Researcher: The target is the potassium transporter TrkA from Thermoprotei, possibly just one domain of it, and the starting design is a 63-residue minibinder.

Target sequence: MRILIIGGGSVTYELLSTISKHKELKKHDIAVVEINPRRAEEISKAFDVTVVNGDATDISLFESQATSSINLSDFDVVIALTDRDEVNVFVLTLAKHYGVNLRMARVKSSKIADMLVKLDLGIPVIVPSVIGNIFRTYLDTLTEPKILGEVGEYKIYGIVLTSTDKATNKKVEELQLPEDVKIMFMFNGVEFTIPSKEDVLKEGTLLYVLAKEASVEDITKIFKG

Starting design: MSEKEDEIVDKAKKRFEKKKKIFEKEFKGIDDFETYRLMYLLSILLDEIERLLKELKEEEKKQ

A model of the two together, with the target as the first chain:
Amino acid sequence: MRILIIGGGSVTYELLSTISKHKELKKHDIAVVEINPRRAEEISKAFDVTVVNGDATDISLFESQATSSINLSDFDVVIALTDRDEVNVFVLTLAKHYGVNLRMARVKSSKIADMLVKLDLGIPVIVPSVIGNIFRTYLDTLTEPKILGEVGEYKIYGIVLTSTDKATNKKVEELQLPEDVKIMFMFNGVEFTIPSKEDVLKEGTLLYVLAKEASVEDITKIFKG
Amino acid sequence: MSEKEDEIVDKAKKRFEKKKKIFEKEFKGIDDFETYRLMYLLSILLDEIERLLKELKEEEKKQ
């Protein structure tokens, strides 16, 4: 398939990174339009895709067949991944006019997502921000540990340390964790890391804890008290 | 946990660190690097958690 992506931001980088790892997806012919010339160059260097430095809100980018940088009718798929819902709606509107059959857009607003469906402009993909996801995890785990995933008897708990928690200001080794409880990852507000025995668990740290059979109550007693 | 389960856990941690190091090397200097870094790292962390849980269950069945 011939795929046009509008926008070269972080969502596009994630998508292109995923595509580059999958043999079936790598056979597609991909073009990216990016307004920032430095970002356009960085994408061209990072991925085996065609990159056009242009403004997707400038209709002349898509209009002229003889002098156009992008001919929308050449594409099977258009994916609008800019940070601005209004730009993404504009792109899908043009793509529909030029007969592009598969049209998709990143949207932040559920109201705009509903509009895309009602007007048959394309498929909305609501992508929660990474920051909003982290905040939701913090809010969900402030008072008690939460199961973030489980298969069989194995669970991953999310735990946010507060100033009064039993584990706060202790080294990992001082916790004397049961054999079947392991701290896998932590987030300190800046970075995701793997804790070492010597690491001190500070207030505000989000812990990802693997447990075999341990309940929320068991984990709460170990980490919060 | 058994020695085999500990090995699965250690491998998951090592895969996460390897992917993190590769990403930071390959994408250093792009615009919005910190935002994309957090998006990518959260994504691979969640993928490694899912893989870890499946591998631990499969190892439990063997024992």

How does the binder sit?

Modeller: Its two helices lie against a largely hydrophobic stretch of target strands and loops, including I156, M184, F185 and F192. Helix 1 adds salt bridges to the target's K182, E191 and K212, while helix 2 supplies mostly nonpolar side chains. All structures and binding outcomes here are computed estimates, and none has been measured.

Researcher: The first step is L45A in helix 2, where the leucine rests against target F185, F192 and Y208. What happens?

Modeller: The swap is predicted to destabilize the complex, and no reliable binding pose emerges. Alanine is probably too small to fill the space among those aromatic rings. The start remains the working design.

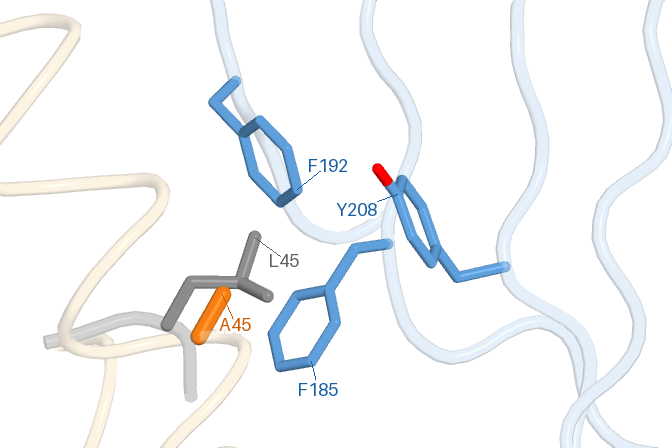
Binder swap L45A beside target F185, F192 and Y208, with the old side chain gray, the new one orange and target residues blue. The close-ups each come from a single predicted structure, whose polar contacts are dashed; the text follows the consensus of the predictions, so the two can differ.

Researcher: What about I30A? That isoleucine sits in the binder's loop and has no consistent contact with the target.

Modeller: Predicted stability is essentially unchanged. Alanine makes no lasting contact either, so the position seems to contribute little to the interface. The swap is not kept.

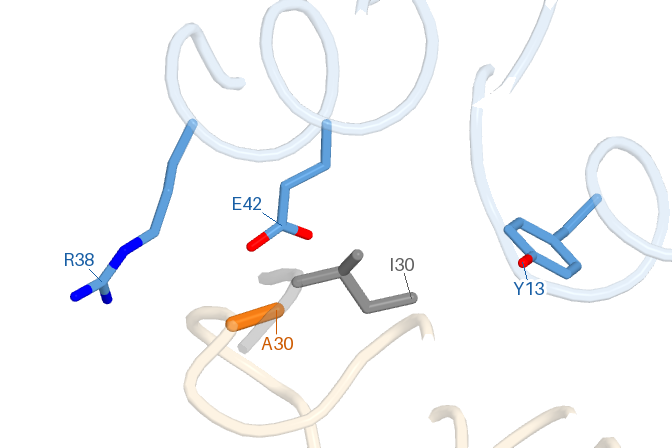
I30A with target Y13, R38 and E42.

Researcher: In helix 1, F16 lies against target F185, F192 and I194. How does F16V fare?

Modeller: It is predicted to destabilize the complex and is dropped. The binder's placement becomes uncertain, likely because a short, branched valine cannot cover the surface the ring does.

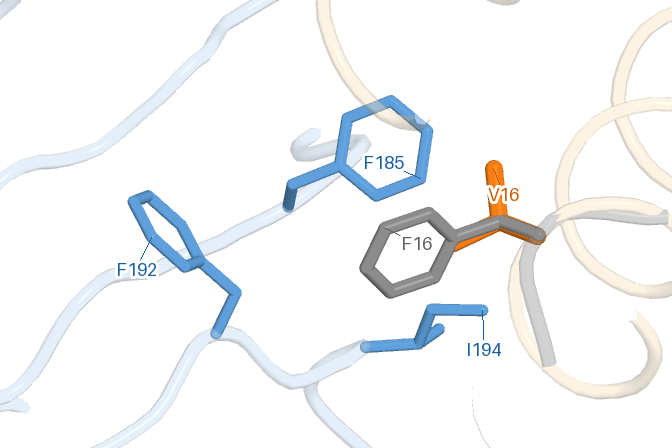
F16V laid onto the earlier pose, with target F185, F192 and I194.

Researcher: Next door, E17 touches target I194. What does E17Y do?

Modeller: This is also predicted to destabilize the complex, so glutamate stays. With no dependable pose, the contacts offer no explanation, though the bulky ring may fit poorly there.

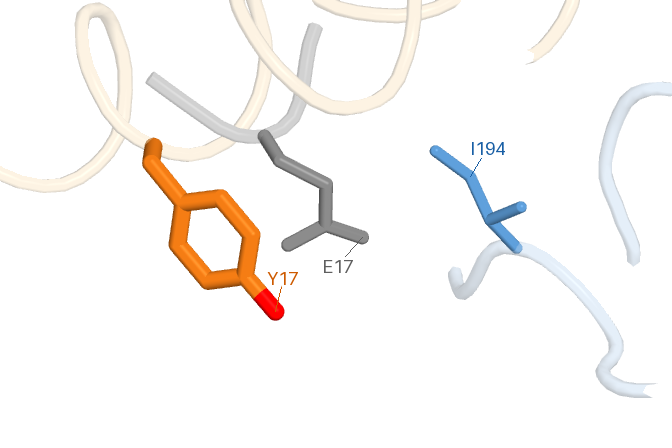
E17Y laid onto the earlier pose, with target I194.

Researcher: Binder K13 hydrogen-bonds to the backbone of target I183 and leans on M184 and I194. And K13E?

Modeller: The charge reversal is predicted to destabilize the complex, leaving no clear docking position. Lysine can lay its carbon chain on nonpolar neighbours and donate a hydrogen bond at its tip. Glutamate is shorter and cannot donate that bond, which may explain the loss. K13 stays.

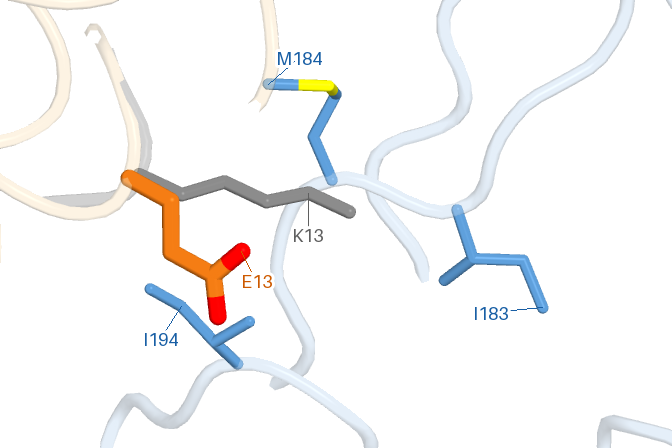
K13E laid onto the earlier pose, with target I183, M184 and I194.

Researcher: E5, in helix 1, forms a salt bridge with target K212 and both touches and hydrogen-bonds to Y154. What comes of E5D?

Modeller: Although the charge is the same, the swap is predicted to destabilize the complex and is discarded. No convincing pose results. Aspartate is one carbon shorter, perhaps too short to reach both partners, and it favors helices less.

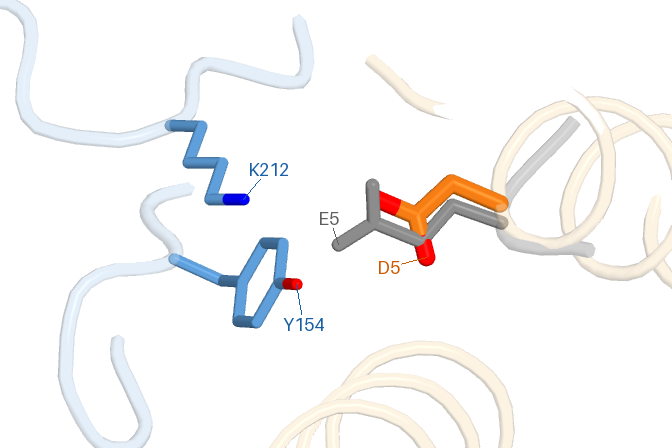
E5D laid onto the earlier pose, with target Y154 and K212.

Researcher: The next step combines K13W, Y36K and I49A. K13 holds target I183, M184 and I194. In helix 2, Y36 has no regular partner, and I49 sits against target I156 and F185.

Modeller: Together they are predicted to destabilize the complex, and none is carried forward. The pose is unresolved. Losing the lysine's hydrogen bond or the isoleucine's bulk could matter, but no single swap can be blamed.

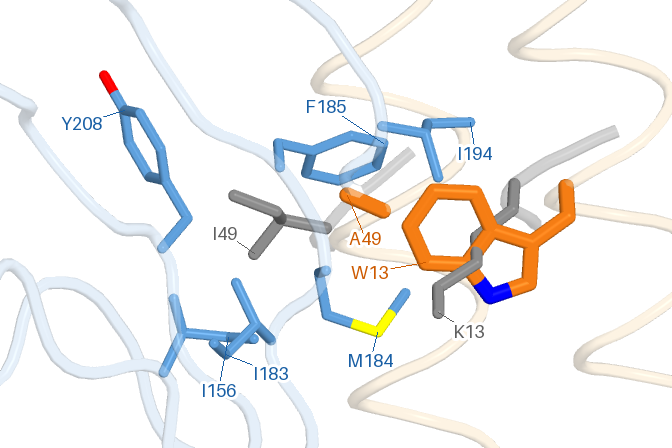
K13W and I49A laid onto the earlier pose, with target I156, I183, M184, F185, I194 and Y208.

Researcher: L53, in helix 2, nestles against target G149, E150, V151, Y154 and I156. How about L53Q?

Modeller: Glutamine is predicted to destabilize the complex and is set aside. The binder has no well-defined position, plausibly because a polar amide suits this mostly nonpolar patch poorly.

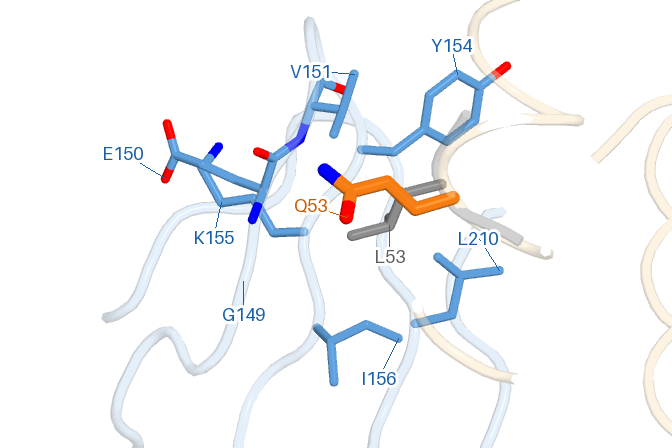
L53Q laid onto the earlier pose, with target G149, E150, V151, Y154, K155, I156 and L210.

Researcher: And L53F, replacing the same leucine against the same patch?

Modeller: That leaves predicted stability about where it is. The ring keeps those partners and adds target K155, but the binder shifts: its L38 loses target F192, and its I49 loses target I156. The site seems to accept a larger hydrophobic group, with gains and losses cancelling. Leucine stays.

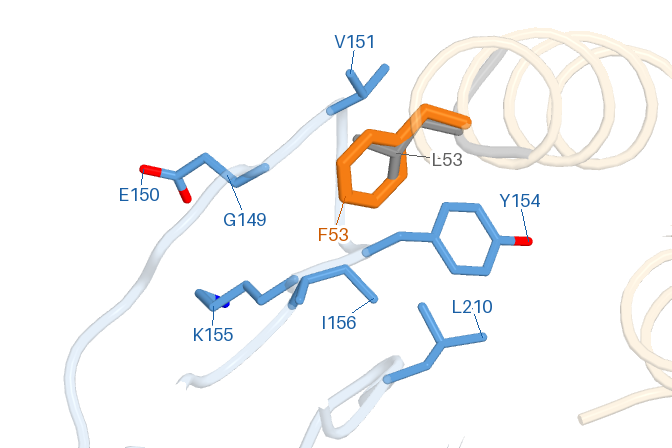
L53F with the old binder laid onto the new pose, near target G149, E150, V151, Y154, K155, I156 and L210.

Researcher: M39, early in helix 2, touches target V130. What does M39E give?

Modeller: It is predicted to stabilize the complex and joins the working design. Glutamate still touches V130, and the pose shifts. No new salt bridge appears, so its contacts don't explain the gain, which may come from the repositioning.

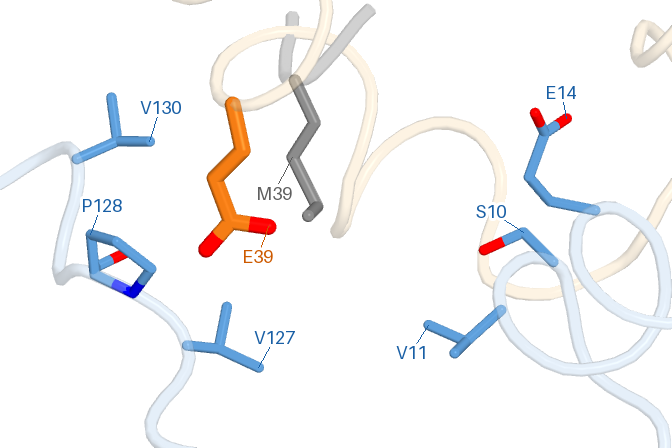
M39E with target S10, V11, E14, V127, P128 and V130.

Researcher: In this pose, L42 of helix 2 contacts only target F192. What about L42I?

Modeller: The prediction hardly moves, and the swap is left out. Isoleucine touches target V130 and I134 as well as F192. However, binder K13 loses its backbone hydrogen bond and binder L38 loses target F192, which may offset the extra packing.

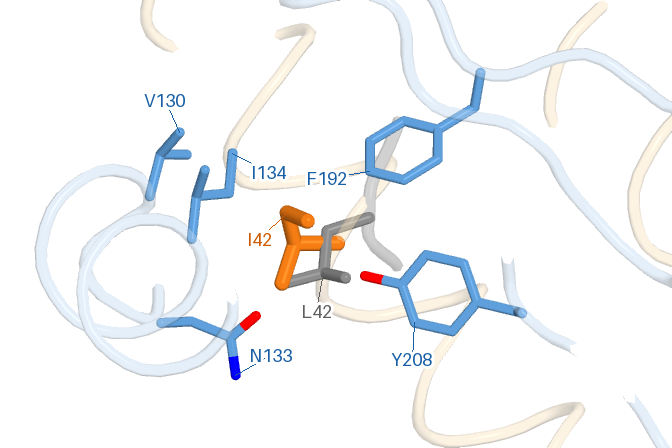
L42I with target V130, N133, I134, F192 and Y208.

Researcher: Near the end of helix 2, E60 touches target Y154 and E153, close to the latter's matching negative charge. How does E60D do?

Modeller: It makes no clear difference to predicted stability. Aspartate keeps Y154 and gains a salt bridge to target K212, but it remains near E153, so any repulsion probably persists. The working design is unchanged.

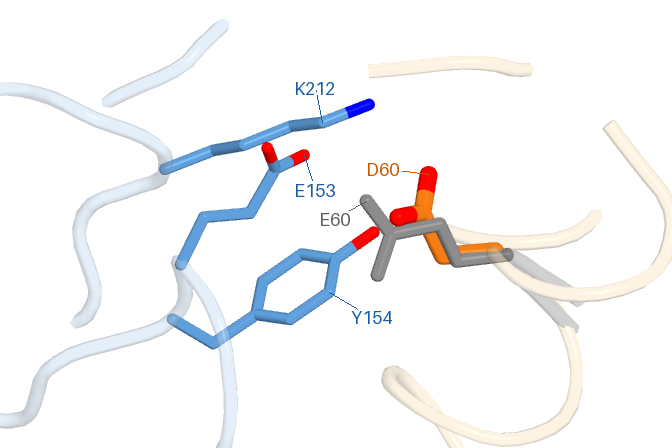
E60D with the old binder laid onto the new pose, near target E153, Y154 and K212.

Researcher: Binder Y36 now lies against target R106 and hydrogen-bonds to it. What does Y36K do alone?

Modeller: The swap is predicted to stabilize the complex and is carried forward. Lysine has no persistent target contact, while binder L42 picks up target N133. Giving up R106 may let the helix settle differently, though the contacts leave the cause unclear. The earlier triple swap includes Y36K on the starting design, which shows how little a group's result says about one member.

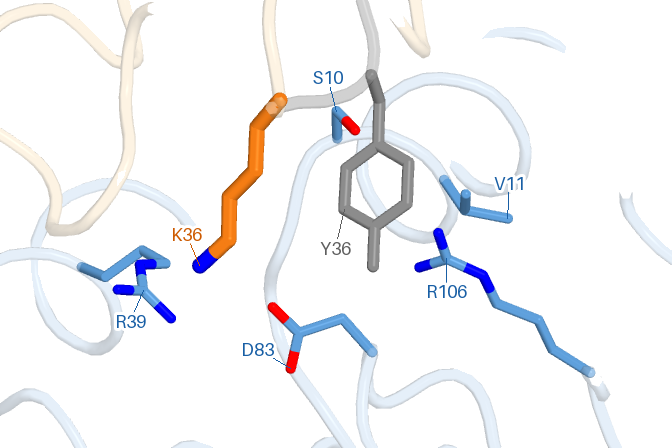
Y36K with target S10, V11, R39, D83 and R106.

Researcher: Now take L42Y, L45M and E60S together. L42 touches target V130, N133 and F192, L45 meets F185, F192 and Y208, and E60 lies against E153 and Y154.

Modeller: This step is predicted to stabilize the complex by a large margin, and all three enter the working design. Y42 keeps the leucine's partners and adds target I134, which binder L38 also gains. M45 retains all three aromatic neighbours, and S60 touches only Y154.

Tyrosine may fill more space, flexible methionine may fit well among the rings, and serine removes a negative charge beside target E153. None is tested alone, so the credit belongs to the set.

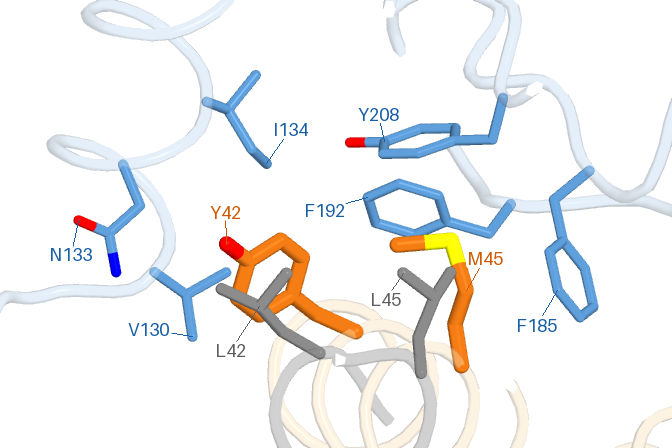
L42Y and L45M with target V130, N133, I134, F185, F192 and Y208.

Researcher: E50, in helix 2, sits near another acid, target E14. What is the effect of E50Q?

Modeller: The complex is predicted to be about as stable as before. Glutamine removes the like-charge pairing but finds no steady partner, suggesting that this repulsion costs little. E50 stays.

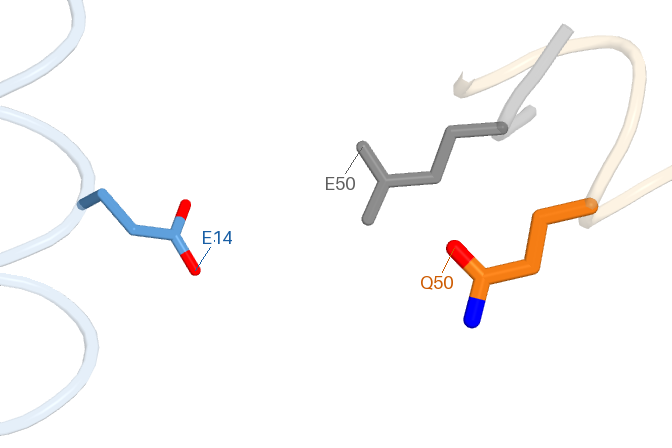
E50Q with target E14.

Researcher: Further along that helix, K57 rests on target V151. And K57Q?

Modeller: Predicted stability holds level, so lysine is retained. Glutamine keeps V151, and binder S60 gains a hydrogen bond to target E153. The contact at position 57 probably depends more on the carbon chain than on the charge.

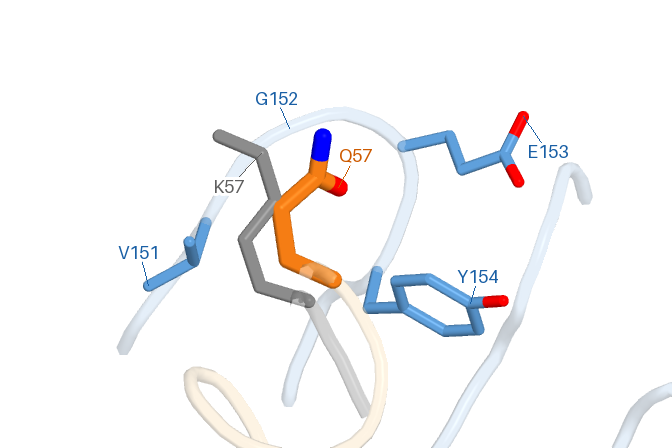
K57Q with target V151, G152, E153 and Y154.

Researcher: R37, in helix 2, lies against target E191 and forms a salt bridge with it. What about R37K?

Modeller: No real change is predicted. Lysine preserves the salt bridge without the packing, so either positive side chain appears to serve. Arginine remains.

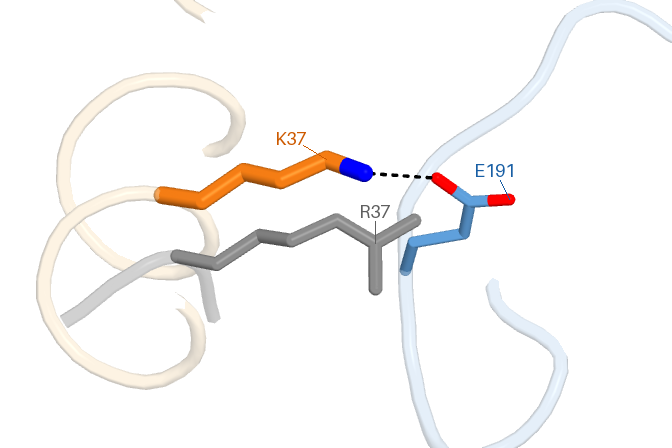
R37K with target E191.

Researcher: Its neighbour L38 touches target I134, F187 and F192. How does L38I turn out?

Modeller: It is neutral in the prediction and is not adopted. Isoleucine trades those partners for target V190, which suggests some latitude in how this position packs.

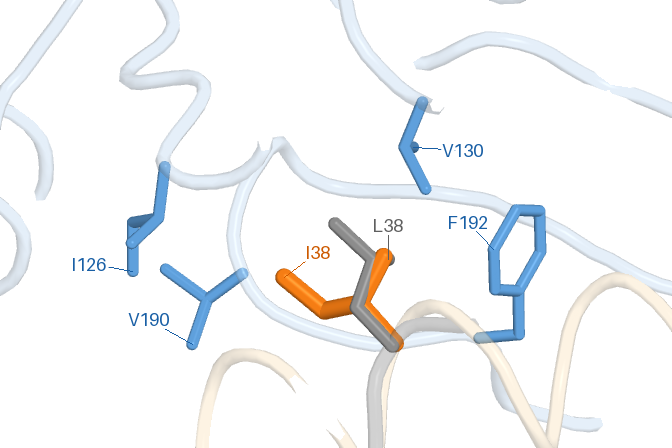
L38I with the old binder laid onto the new pose, near target I126, V130, V190 and F192.

Researcher: Which design comes out best overall?

Modeller: The one carrying Y36K, M39E, L42Y, L45M and E60S. It is predicted to form a far more stable complex than the start, with a confidently modelled interface.

Final design: MSEKEDEIVDKAKKRFEKKKKIFEKEFKGIDDFETKRLEYLYSIMLDEIERLLKELKEESKKQ

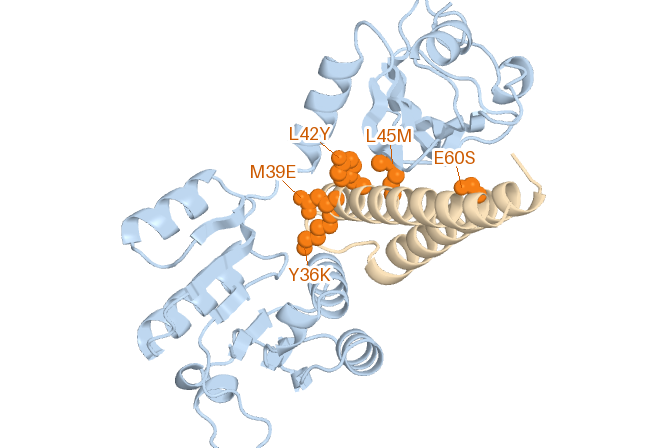
The whole final complex, with the target pale blue, the binder pale orange and side chains that differ from the start as orange spheres.

Researcher: So what does this target want from a binder?

Modeller: The predictions favor substantial hydrophobic side chains over its strands. Binder F16 and leucine or methionine at 45 cover target F185 and F192, while leucine or phenylalanine at 53 covers the patch around target V151, Y154 and I156. Binder I49, L52 and L56 fill out that face, though none is tested singly.

They also favor long polar side chains in helix 1: binder E5 reaching target Y154 and K212, K13 reaching the backbone of target I183, and E17 against target I194. In helix 2 they favor K36 and E39, for uncertain reasons, and Y42, M45 and S60 as a set. Binder positions 30, 37, 38, 50 and 57 tolerate the swaps tried.

The changes to avoid, on these predictions, are shrinking 16 or 45, making 53 polar, shortening E5, reversing the charge at 13 and placing tyrosine at 17. An added salt bridge or hydrogen bond does not by itself ensure a predicted gain, so each swap is best judged across the whole interface.